Client: My target is a FeoA family protein from Eggerthellaceae: MSNAMVMEGVRSQACAGPSCQPMPLTFLKSGDTAQVTRVRGKGEVHHHLENLGFVAGASVSVVSEQAGNFIVAIKGAQVALDRSVASKIIVA

My starting design is a minibinder of 66 residues: SDEEDIISFIPLLVGTARDPERNAREIRRLLRRLSRRNRRRALRRAERMGGLFERFREVFEEVINQ

Here is the predicted structure of the unmutated complex.
């Protein structure tokens, strides 16, 4: 008499459907949360964004969007991004 | 282009609160590498950031008036 139970449910559910397609951060609305898939480009902007925590798998939330400027939450801090920079951050 | 990358980087430095003195030095250094036209482009983008820009207004005025 033994009932060995295999651990289940330890993996996150895979995201499916059109809403899981990678897209620029600028497509999110205030209050949306997504995960960074990558940061486009090279150079100082790319490096700085990675240092702020915009790396694959990181959670990002749009706090507000105003006149093309995005206030986003990343790693517990808020950062202001203009639209051009925000568009380099790809999320799903 | 290198100047387009710099113009994009300056607003990011304005929008990042961590170590404003270091960011001010970087903004000054980067602005000096830009043409006069592109310094004004960078200023216009930074000005749209409102109160965050005010911390760096003096740096922009210093370089643009050179």
């Amino acid at each position: 008499m033994s009932n060995a139970m295999v651990m289940e449910g330890v993996r996150s559910q895979a995201c499916a459907g059109p809403s899981c397609q990678p897209m620029p951060l600028t497509f999110l609305k205030s209050g949306d949360t997504a995960q960074v898939t990558r940061v486009r480009g090279k150079g100082e902007v790319h490096h700085h964004l990675e240092n702020l925590g915009f790396v694959a798998g990181a959670s990002v939330s749009v706090v507000s969007e105003q006149a093309g400027n995005f206030i986003v939450a990343i790693k517990g801090a808020q950062v202001a991004l203009d639209r051009s920079v925000a568009s380099k951050i790809i999320v799903a | 282009s290198d100047e387009e990358d710099i113009i994009s980087f300056i607003p990011l430095l304005v929008g990042t609160a961590r170590d404003p003195e270091r960011n001010a030095r970087e903004i000054r250094r980067l602005l000096r590498r830009l043409s006069r036209r592109n310094r004004r482009r960078a200023l216009r983008r930074a000005e749209r950031m409102g109160g965050l820009f005010e911390r760096f207004r003096e740096v922009f005025e210093e370089v643009i008036n050179q």

Where do the two meet?

Consultant: The structures and the effects on binding are all computed, not measured. The site on the target has a helix carrying Glu44, Val45, His48, Leu49 and Leu52, strands carrying Asn69 and Gln78 to Leu81, and a loop at Asp82 that leads into another helix with Val85.

From the binder's first helix, Phe9 and Leu12 rest on the target around Val45 and His48, Pro11 meets Asp82, and Gly15 pairs with the backbone of Ala80. The binder's Thr16, in the following loop, hydrogen bonds to the target's His48. From its third helix, Arg45, Arg48 and Met49 reach the target's Asp82, Asn69 and Ala80, respectively.

Client: Does phenylalanine in place of Met49 strengthen how the binder holds onto the target?

Consultant: Yes, it is predicted to strengthen binding. Methionine lies against only the target's Ala80, whereas phenylalanine also covers Asn69, Leu81 and Asp82. The broad, rigid ring probably fills this surface better than a slim, flexible chain. Elsewhere, the binder's Asp5 gains a hydrogen bond to the backbone of the target's Glu44. This variant becomes the reference, the design on which edits are made and against which they are judged.

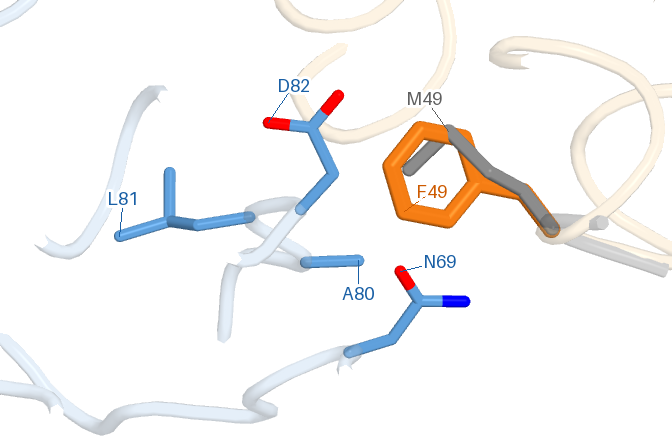
Phenylalanine in place of Met49, with the old side chain gray, the new one orange, and the target's Asn69, Ala80, Leu81 and Asp82 blue. These views use one predicted model apiece and draw its polar contacts as dashes; a bond that most other predictions lack is treated as absent in the text.

Client: With glutamate in place of Phe9, is binding tightened or loosened?

Consultant: Greatly loosened, by the look of the prediction. Phe9 rests against the target's Glu44, Val45 and His48, and with glutamate the binder has no reliable placement. The likely trouble is that a nonpolar contact gives way to a negative charge beside the negative Glu44.

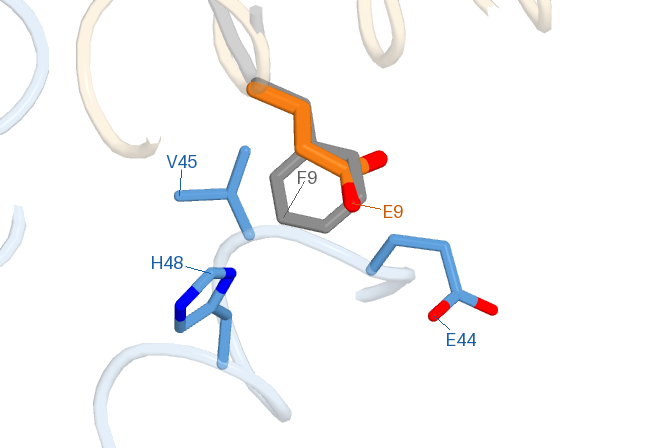
Glutamate in place of Phe9, with the target's Glu44, Val45 and His48.

Client: Is asparagine in place of Phe9 likely to be harmful to binding?

Consultant: Yes, it is predicted to be very harmful. Again no dependable complex emerges. Asparagine is uncharged, so repulsion cannot explain both results, and I infer that the patch around the target's Val45 needs a nonpolar partner.

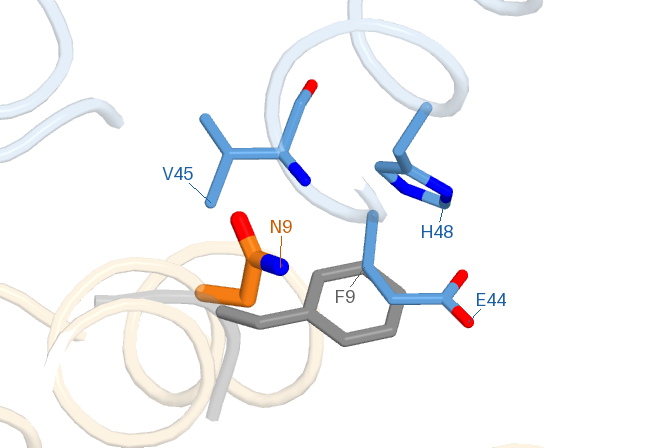
Asparagine in place of Phe9, laid onto the reference's pose, with the target's Glu44, Val45 and His48.

Client: Up, down, or flat: binding after tyrosine in place of Gly15 and methionine in place of Arg48?

Consultant: Far down, as modelled. In the reference, Gly15 shares a backbone hydrogen bond with the target's Ala80, while Arg48 hydrogen bonds to Asn69 and the backbone of Ala67. The variant cannot be placed with confidence. A large ring may keep the backbones apart, but I cannot separate that from the loss of arginine.

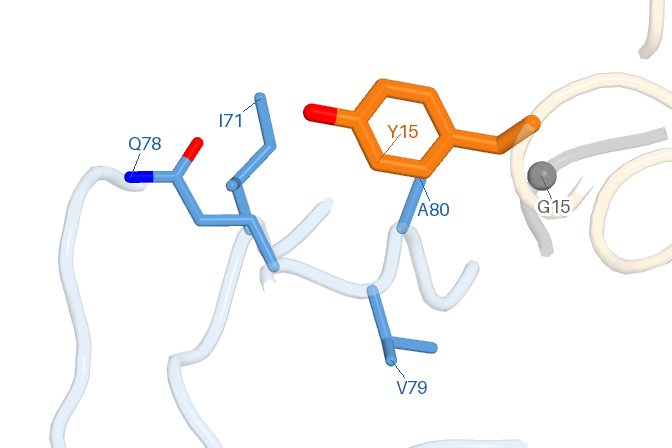
Tyrosine in place of Gly15, with the target's Ile71, Gln78, Val79 and Ala80.

Client: Do valine in place of Leu13 and histidine in place of the binder's Leu52 strengthen its hold?

Consultant: No, predicted binding gets much weaker. Leu13 only grazes the target's His48, and Leu52, in the binder's fourth helix, only grazes Ala80, yet the variant has no clear bound position. Such light contacts don't explain the loss. Either edit might disturb the binder's own packing.

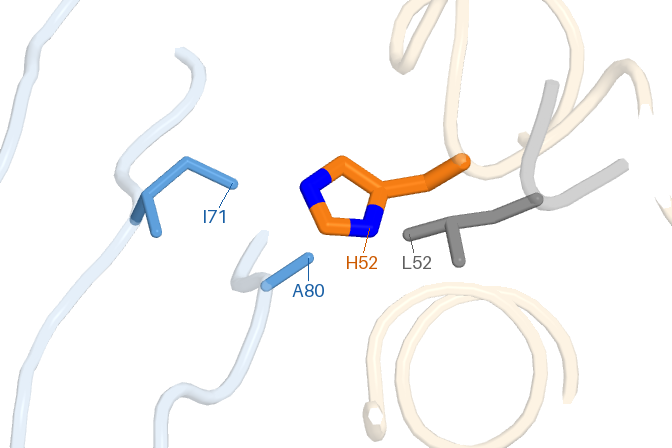
Histidine in place of the binder's Leu52, with the target's Ile71 and Ala80.

Client: With isoleucine in place of the binder's Leu52, is binding tightened or loosened?

Consultant: Seemingly neither, in the prediction. Isoleucine brushes the target's Ala80 just as leucine does, and being equally large and nonpolar, it presumably does the same job. The reference keeps leucine.

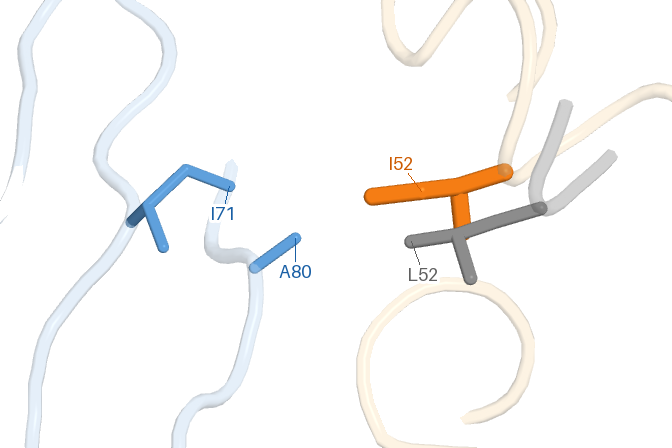
Isoleucine in place of the binder's Leu52, with the target's Ile71 and Ala80.

Client: Is methionine in place of Thr16 likely to be harmful?

Consultant: Yes, a large loss of binding is expected. In the reference, Thr16 hydrogen bonds to the target's His48 and nestles against its Leu52 and Val79. With methionine, the binder's placement becomes uncertain. The hydroxyl is gone, and the longer chain may not fit where this loop meets the target.

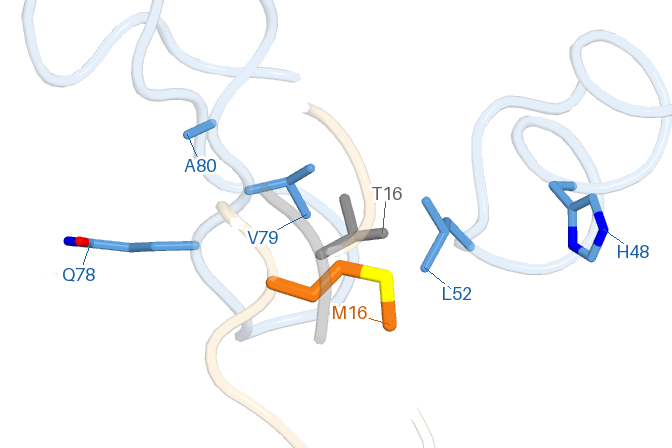
Methionine in place of Thr16, with the target's His48, Leu52, Gln78, Val79 and Ala80.

Client: Up, down, or flat: binding after methionine in place of Gly15?

Consultant: Sharply down, as computed. No convincing complex remains, and here the glycine edit stands alone. Having no side chain probably lets Gly15 come close enough to bond with the backbone of the target's Ala80, which also fits the tyrosine result.

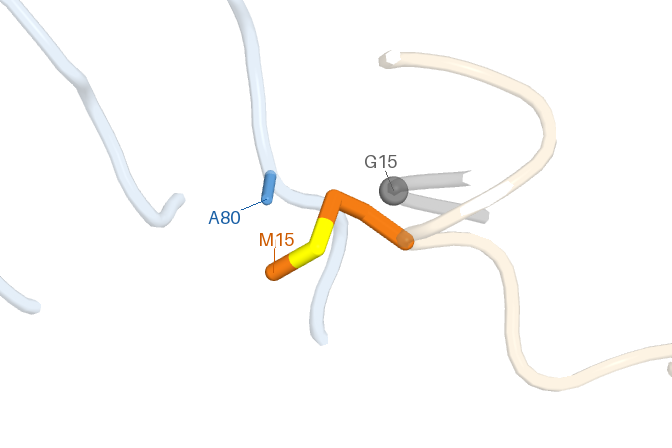
Methionine in place of Gly15, with the target's Ala80.

Client: Does glutamine in place of the binder's Leu52 strengthen its hold?

Consultant: No, modelled binding gets far weaker. The binder has no settled position, which leucine's faint contact with the target's Ala80 cannot account for. Since isoleucine is tolerated and the glutamine and histidine variants are not, I suspect a nonpolar residue here supports the binder's fold.

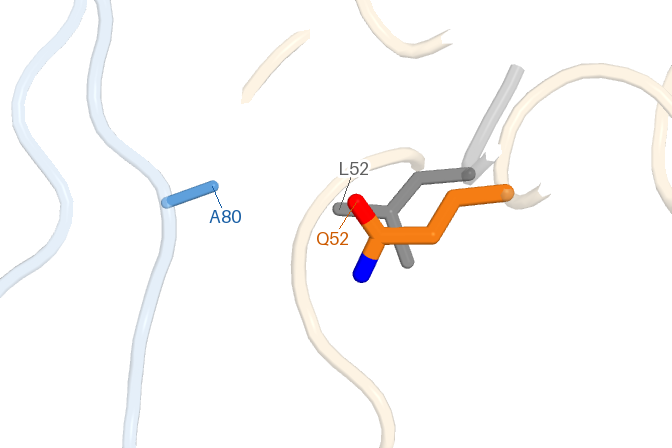
Glutamine in place of the binder's Leu52, with the target's Ala80.

Client: With valine in place of Phe9, is binding tightened or loosened?

Consultant: Tightened, by the look of the model. Valine keeps the contacts with the target's Glu44, Val45 and His48, so nonpolar character seems to matter more than a ring. The binder's Asp5 now lies against the target's Gly43 and Glu44 and hydrogen bonds to the backbone of Val45, perhaps because the smaller side chain lets that end of the helix settle closer.

In exchange, the binder's Leu12 loses touch with the target's Val45 and Val85, and Thr16 loses its hydrogen bond to His48, so that bond appears dispensable. This is the new reference, carrying Val9 and Phe49.

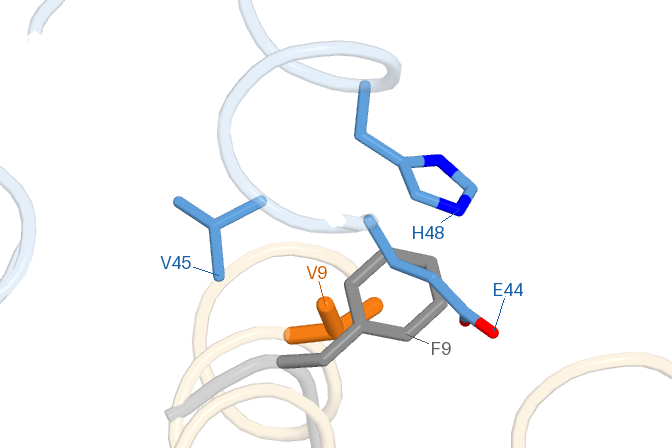
Valine in place of Phe9, with the target's Glu44, Val45 and His48.

Client: Are valine in place of Leu13 and tryptophan in place of Phe49 likely to be harmful together?

Consultant: Yes, they are predicted to be harmful. Tryptophan covers the same target residues as phenylalanine, and valine skims His48 as leucine does. The binder's Arg18 gains contact with the target's Ala77 and its Glu26 gains a hydrogen bond to His48, but its Leu12 comes away from His48. That suggests an unfavorable shift in seating, though neither edit can be singled out. The reference is unchanged.

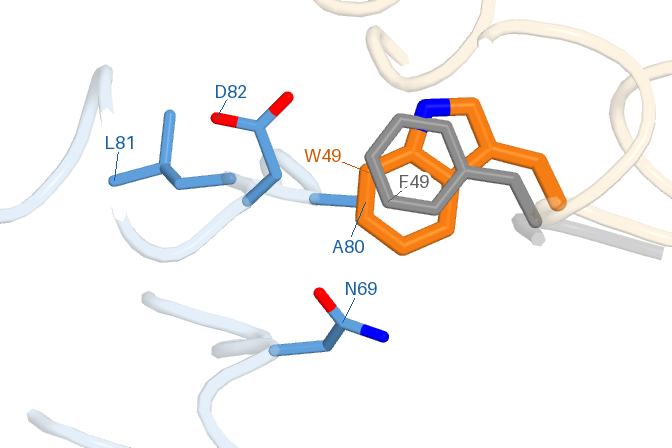
Tryptophan in place of Phe49, with the target's Asn69, Ala80, Leu81 and Asp82.

Client: Up, down, or flat: binding after glutamine in place of Arg45?

Consultant: Steeply down, in the prediction. Arg45 forms a salt bridge with the target's Asp82, and with neutral glutamine there is no trustworthy docking. The charge pair probably anchors the binder's third helix.

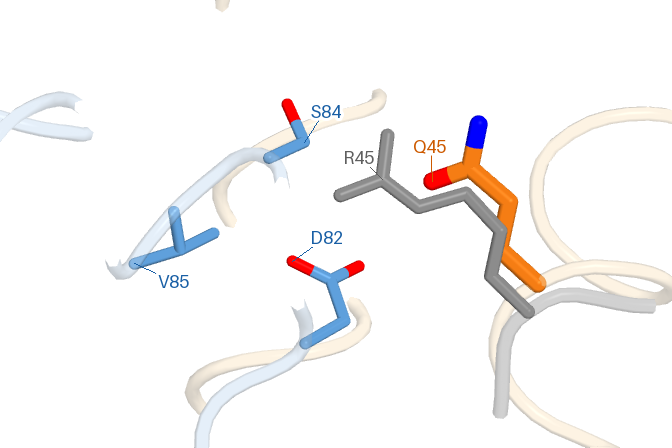
Glutamine in place of Arg45, with the target's Asp82, Ser84 and Val85.

Client: Do isoleucine in place of Pro11 and alanine in place of Arg18 strengthen the binder's hold?

Consultant: Yes, they strengthen predicted binding. Pro11 hardly reaches the target's Asp82 in the reference, whereas isoleucine sits against both Asp82 and Val85. The binder's Ser8 also gains contact with the target's Val45, and its Glu26 no longer lies near the like-charged Glu44. Position 18 has no steady target contact before or after, so the contacts point toward isoleucine, but no variant isolates it. Both edits enter the reference.

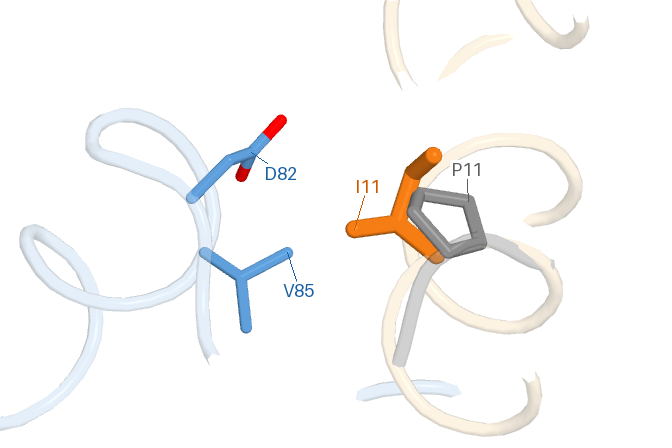
Isoleucine in place of Pro11, with the target's Asp82 and Val85.

Client: With aspartate in place of Arg48, is binding tightened or loosened?

Consultant: Much loosened, by the look of the prediction. Arg48 hydrogen bonds to the backbone of the target's Ala67 and, through its own backbone, to Asn69. Aspartate makes neither bond and only brushes Asn69, while the binder's Asp5 loses its packing against the target's Glu44. A negative charge may be unwelcome here.

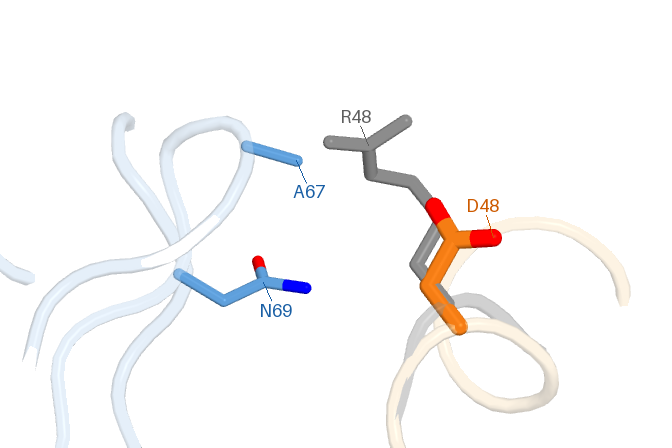
Aspartate in place of Arg48, with the target's Ala67 and Asn69.

Client: Is asparagine in place of Arg48 likely to be harmful?

Consultant: No, it is predicted to be about neutral. The bond to the target's Ala67 goes, but the backbone bond to Asn69 stays. Asparagine is close to aspartate in size, which suggests that aspartate's trouble is its charge and that the Asn69 bond is the more important one. The reference keeps arginine.

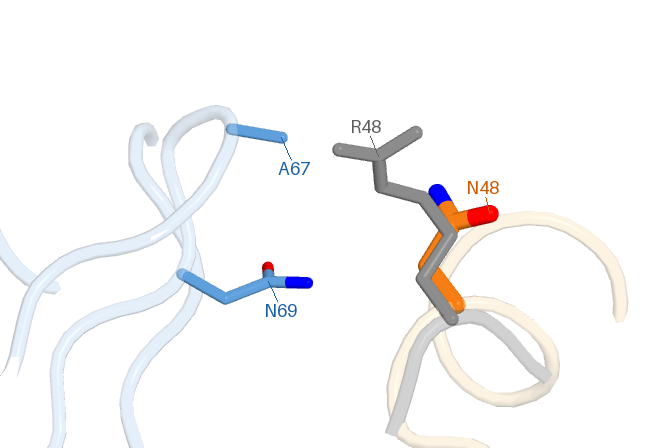
Asparagine in place of Arg48, with the target's Ala67 and Asn69.

Client: Up, down, or flat: binding after lysine in place of Leu30?

Consultant: Roughly flat, as modelled. Leu30, in the binder's second helix, scarcely meets the target's Glu44, while lysine forms a salt bridge with it. Meanwhile the binder's Asp5 escapes the like charge of Glu44, but loses its hydrogen bond to that residue's backbone and its contact with Gly43. The gains and losses may cancel, and the reference keeps leucine.

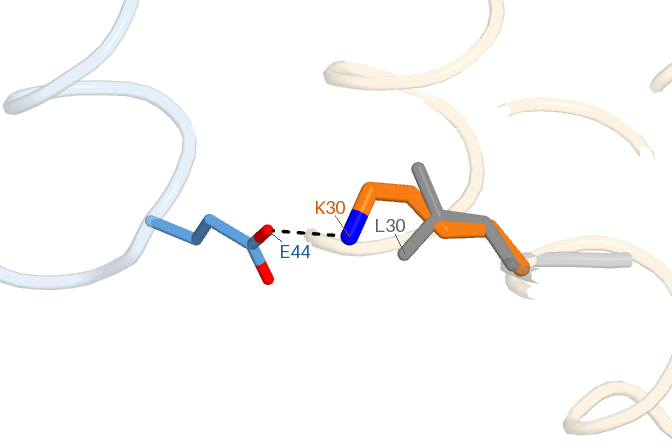
Lysine in place of Leu30, with the target's Glu44.

Client: Does tyrosine in place of Leu12 strengthen the binder's hold?

Consultant: No, binding is expected to get far weaker. Leu12 fits against the target's His48, Leu49 and Leu52, and with tyrosine the bound arrangement is unresolved. This largely nonpolar patch probably has no room for a bigger ring with a polar tip.

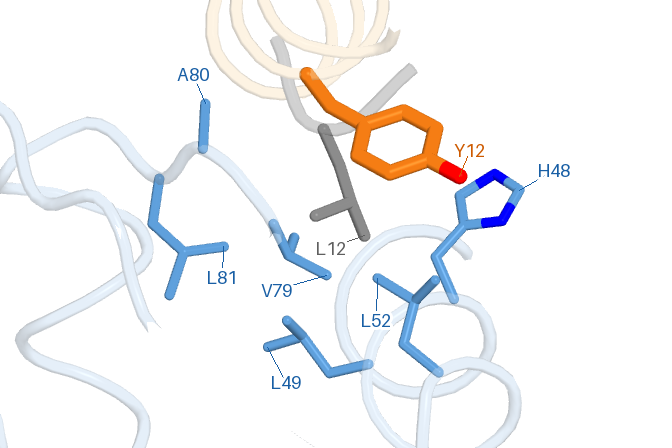
Tyrosine in place of Leu12, with the target's His48, Leu49, Leu52, Val79, Ala80 and Leu81.

Client: With tyrosine in place of Thr16 and histidine in place of Arg45, is binding tightened or loosened?

Consultant: Greatly loosened, according to the model. Tyrosine leans on the target's Leu52, where threonine now only skims that residue and Val79. But histidine hardly reaches the target's Asp82, so the salt bridge is gone, and the binder's Asp5 loses its contact with Gly43 and its bond to the backbone of Glu44. Either edit could be responsible, since each position is also sensitive when edited alone. Neither is kept.

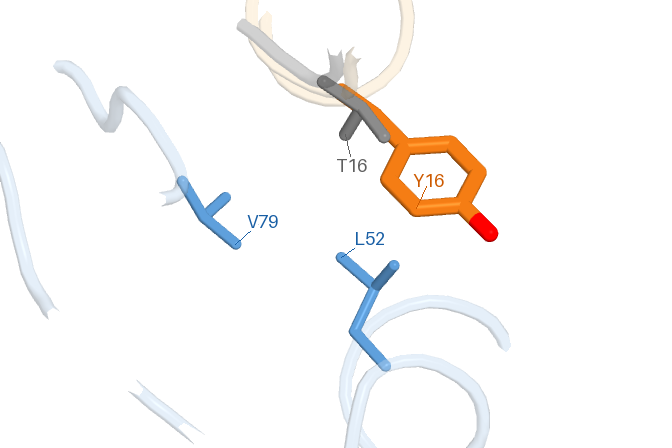
Tyrosine in place of Thr16, with the target's Leu52 and Val79.

Client: Which design comes out best overall?

Consultant: The reference with Val9, Ile11, Ala18 and Phe49. It is predicted to bind far better than the starting design, and its interface is modelled with confidence. Its sequence is: SDEEDIISVIILLVGTAADPERNAREIRRLLRRLSRRNRRRALRRAERFGGLFERFREVFEEVINQ

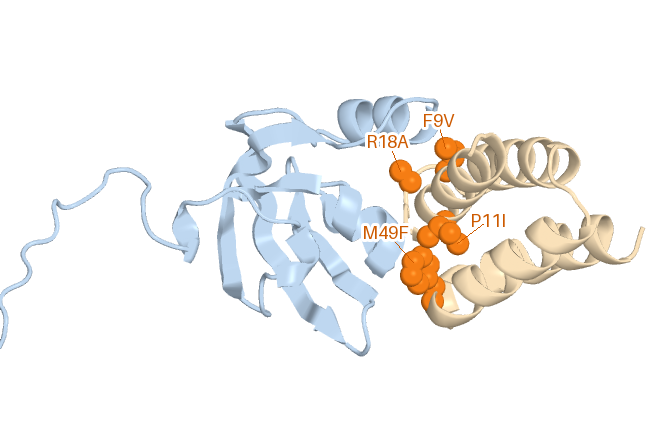
The whole final complex, with the target pale blue, the binder pale orange, and the side chains that differ from the start as orange spheres.

Client: So what does this target want from a binder?

Consultant: The predictions favor branched, nonpolar side chains along the binder's first helix: Val9 against the target's Glu44, Val45 and His48, Ile11 against Asp82 and Val85, and Leu12 against His48, Leu49 and Leu52. They favor glycine at binder position 15, for backbone pairing with the target's Ala80, followed by the compact Thr16. In the best design, the binder's Asp5 also bonds to the backbone of the target's Glu44 and Val45, and its Arg33 forms a salt bridge with Glu44, though no edit tests either.

On the binder's third helix, they favor Arg45 paired with the target's Asp82, a residue at 48 that preserves the backbone bond to Asn69, and phenylalanine at 49 spread over Asn69 and Ala80 to Asp82.

In the binder, they argue against polar residues at 9 and 52, added bulk at 12, 15 and 16, a negative charge at 48, and giving up the arginine at 45. A new contact is not enough in itself, because it can come at the cost of others across the interface.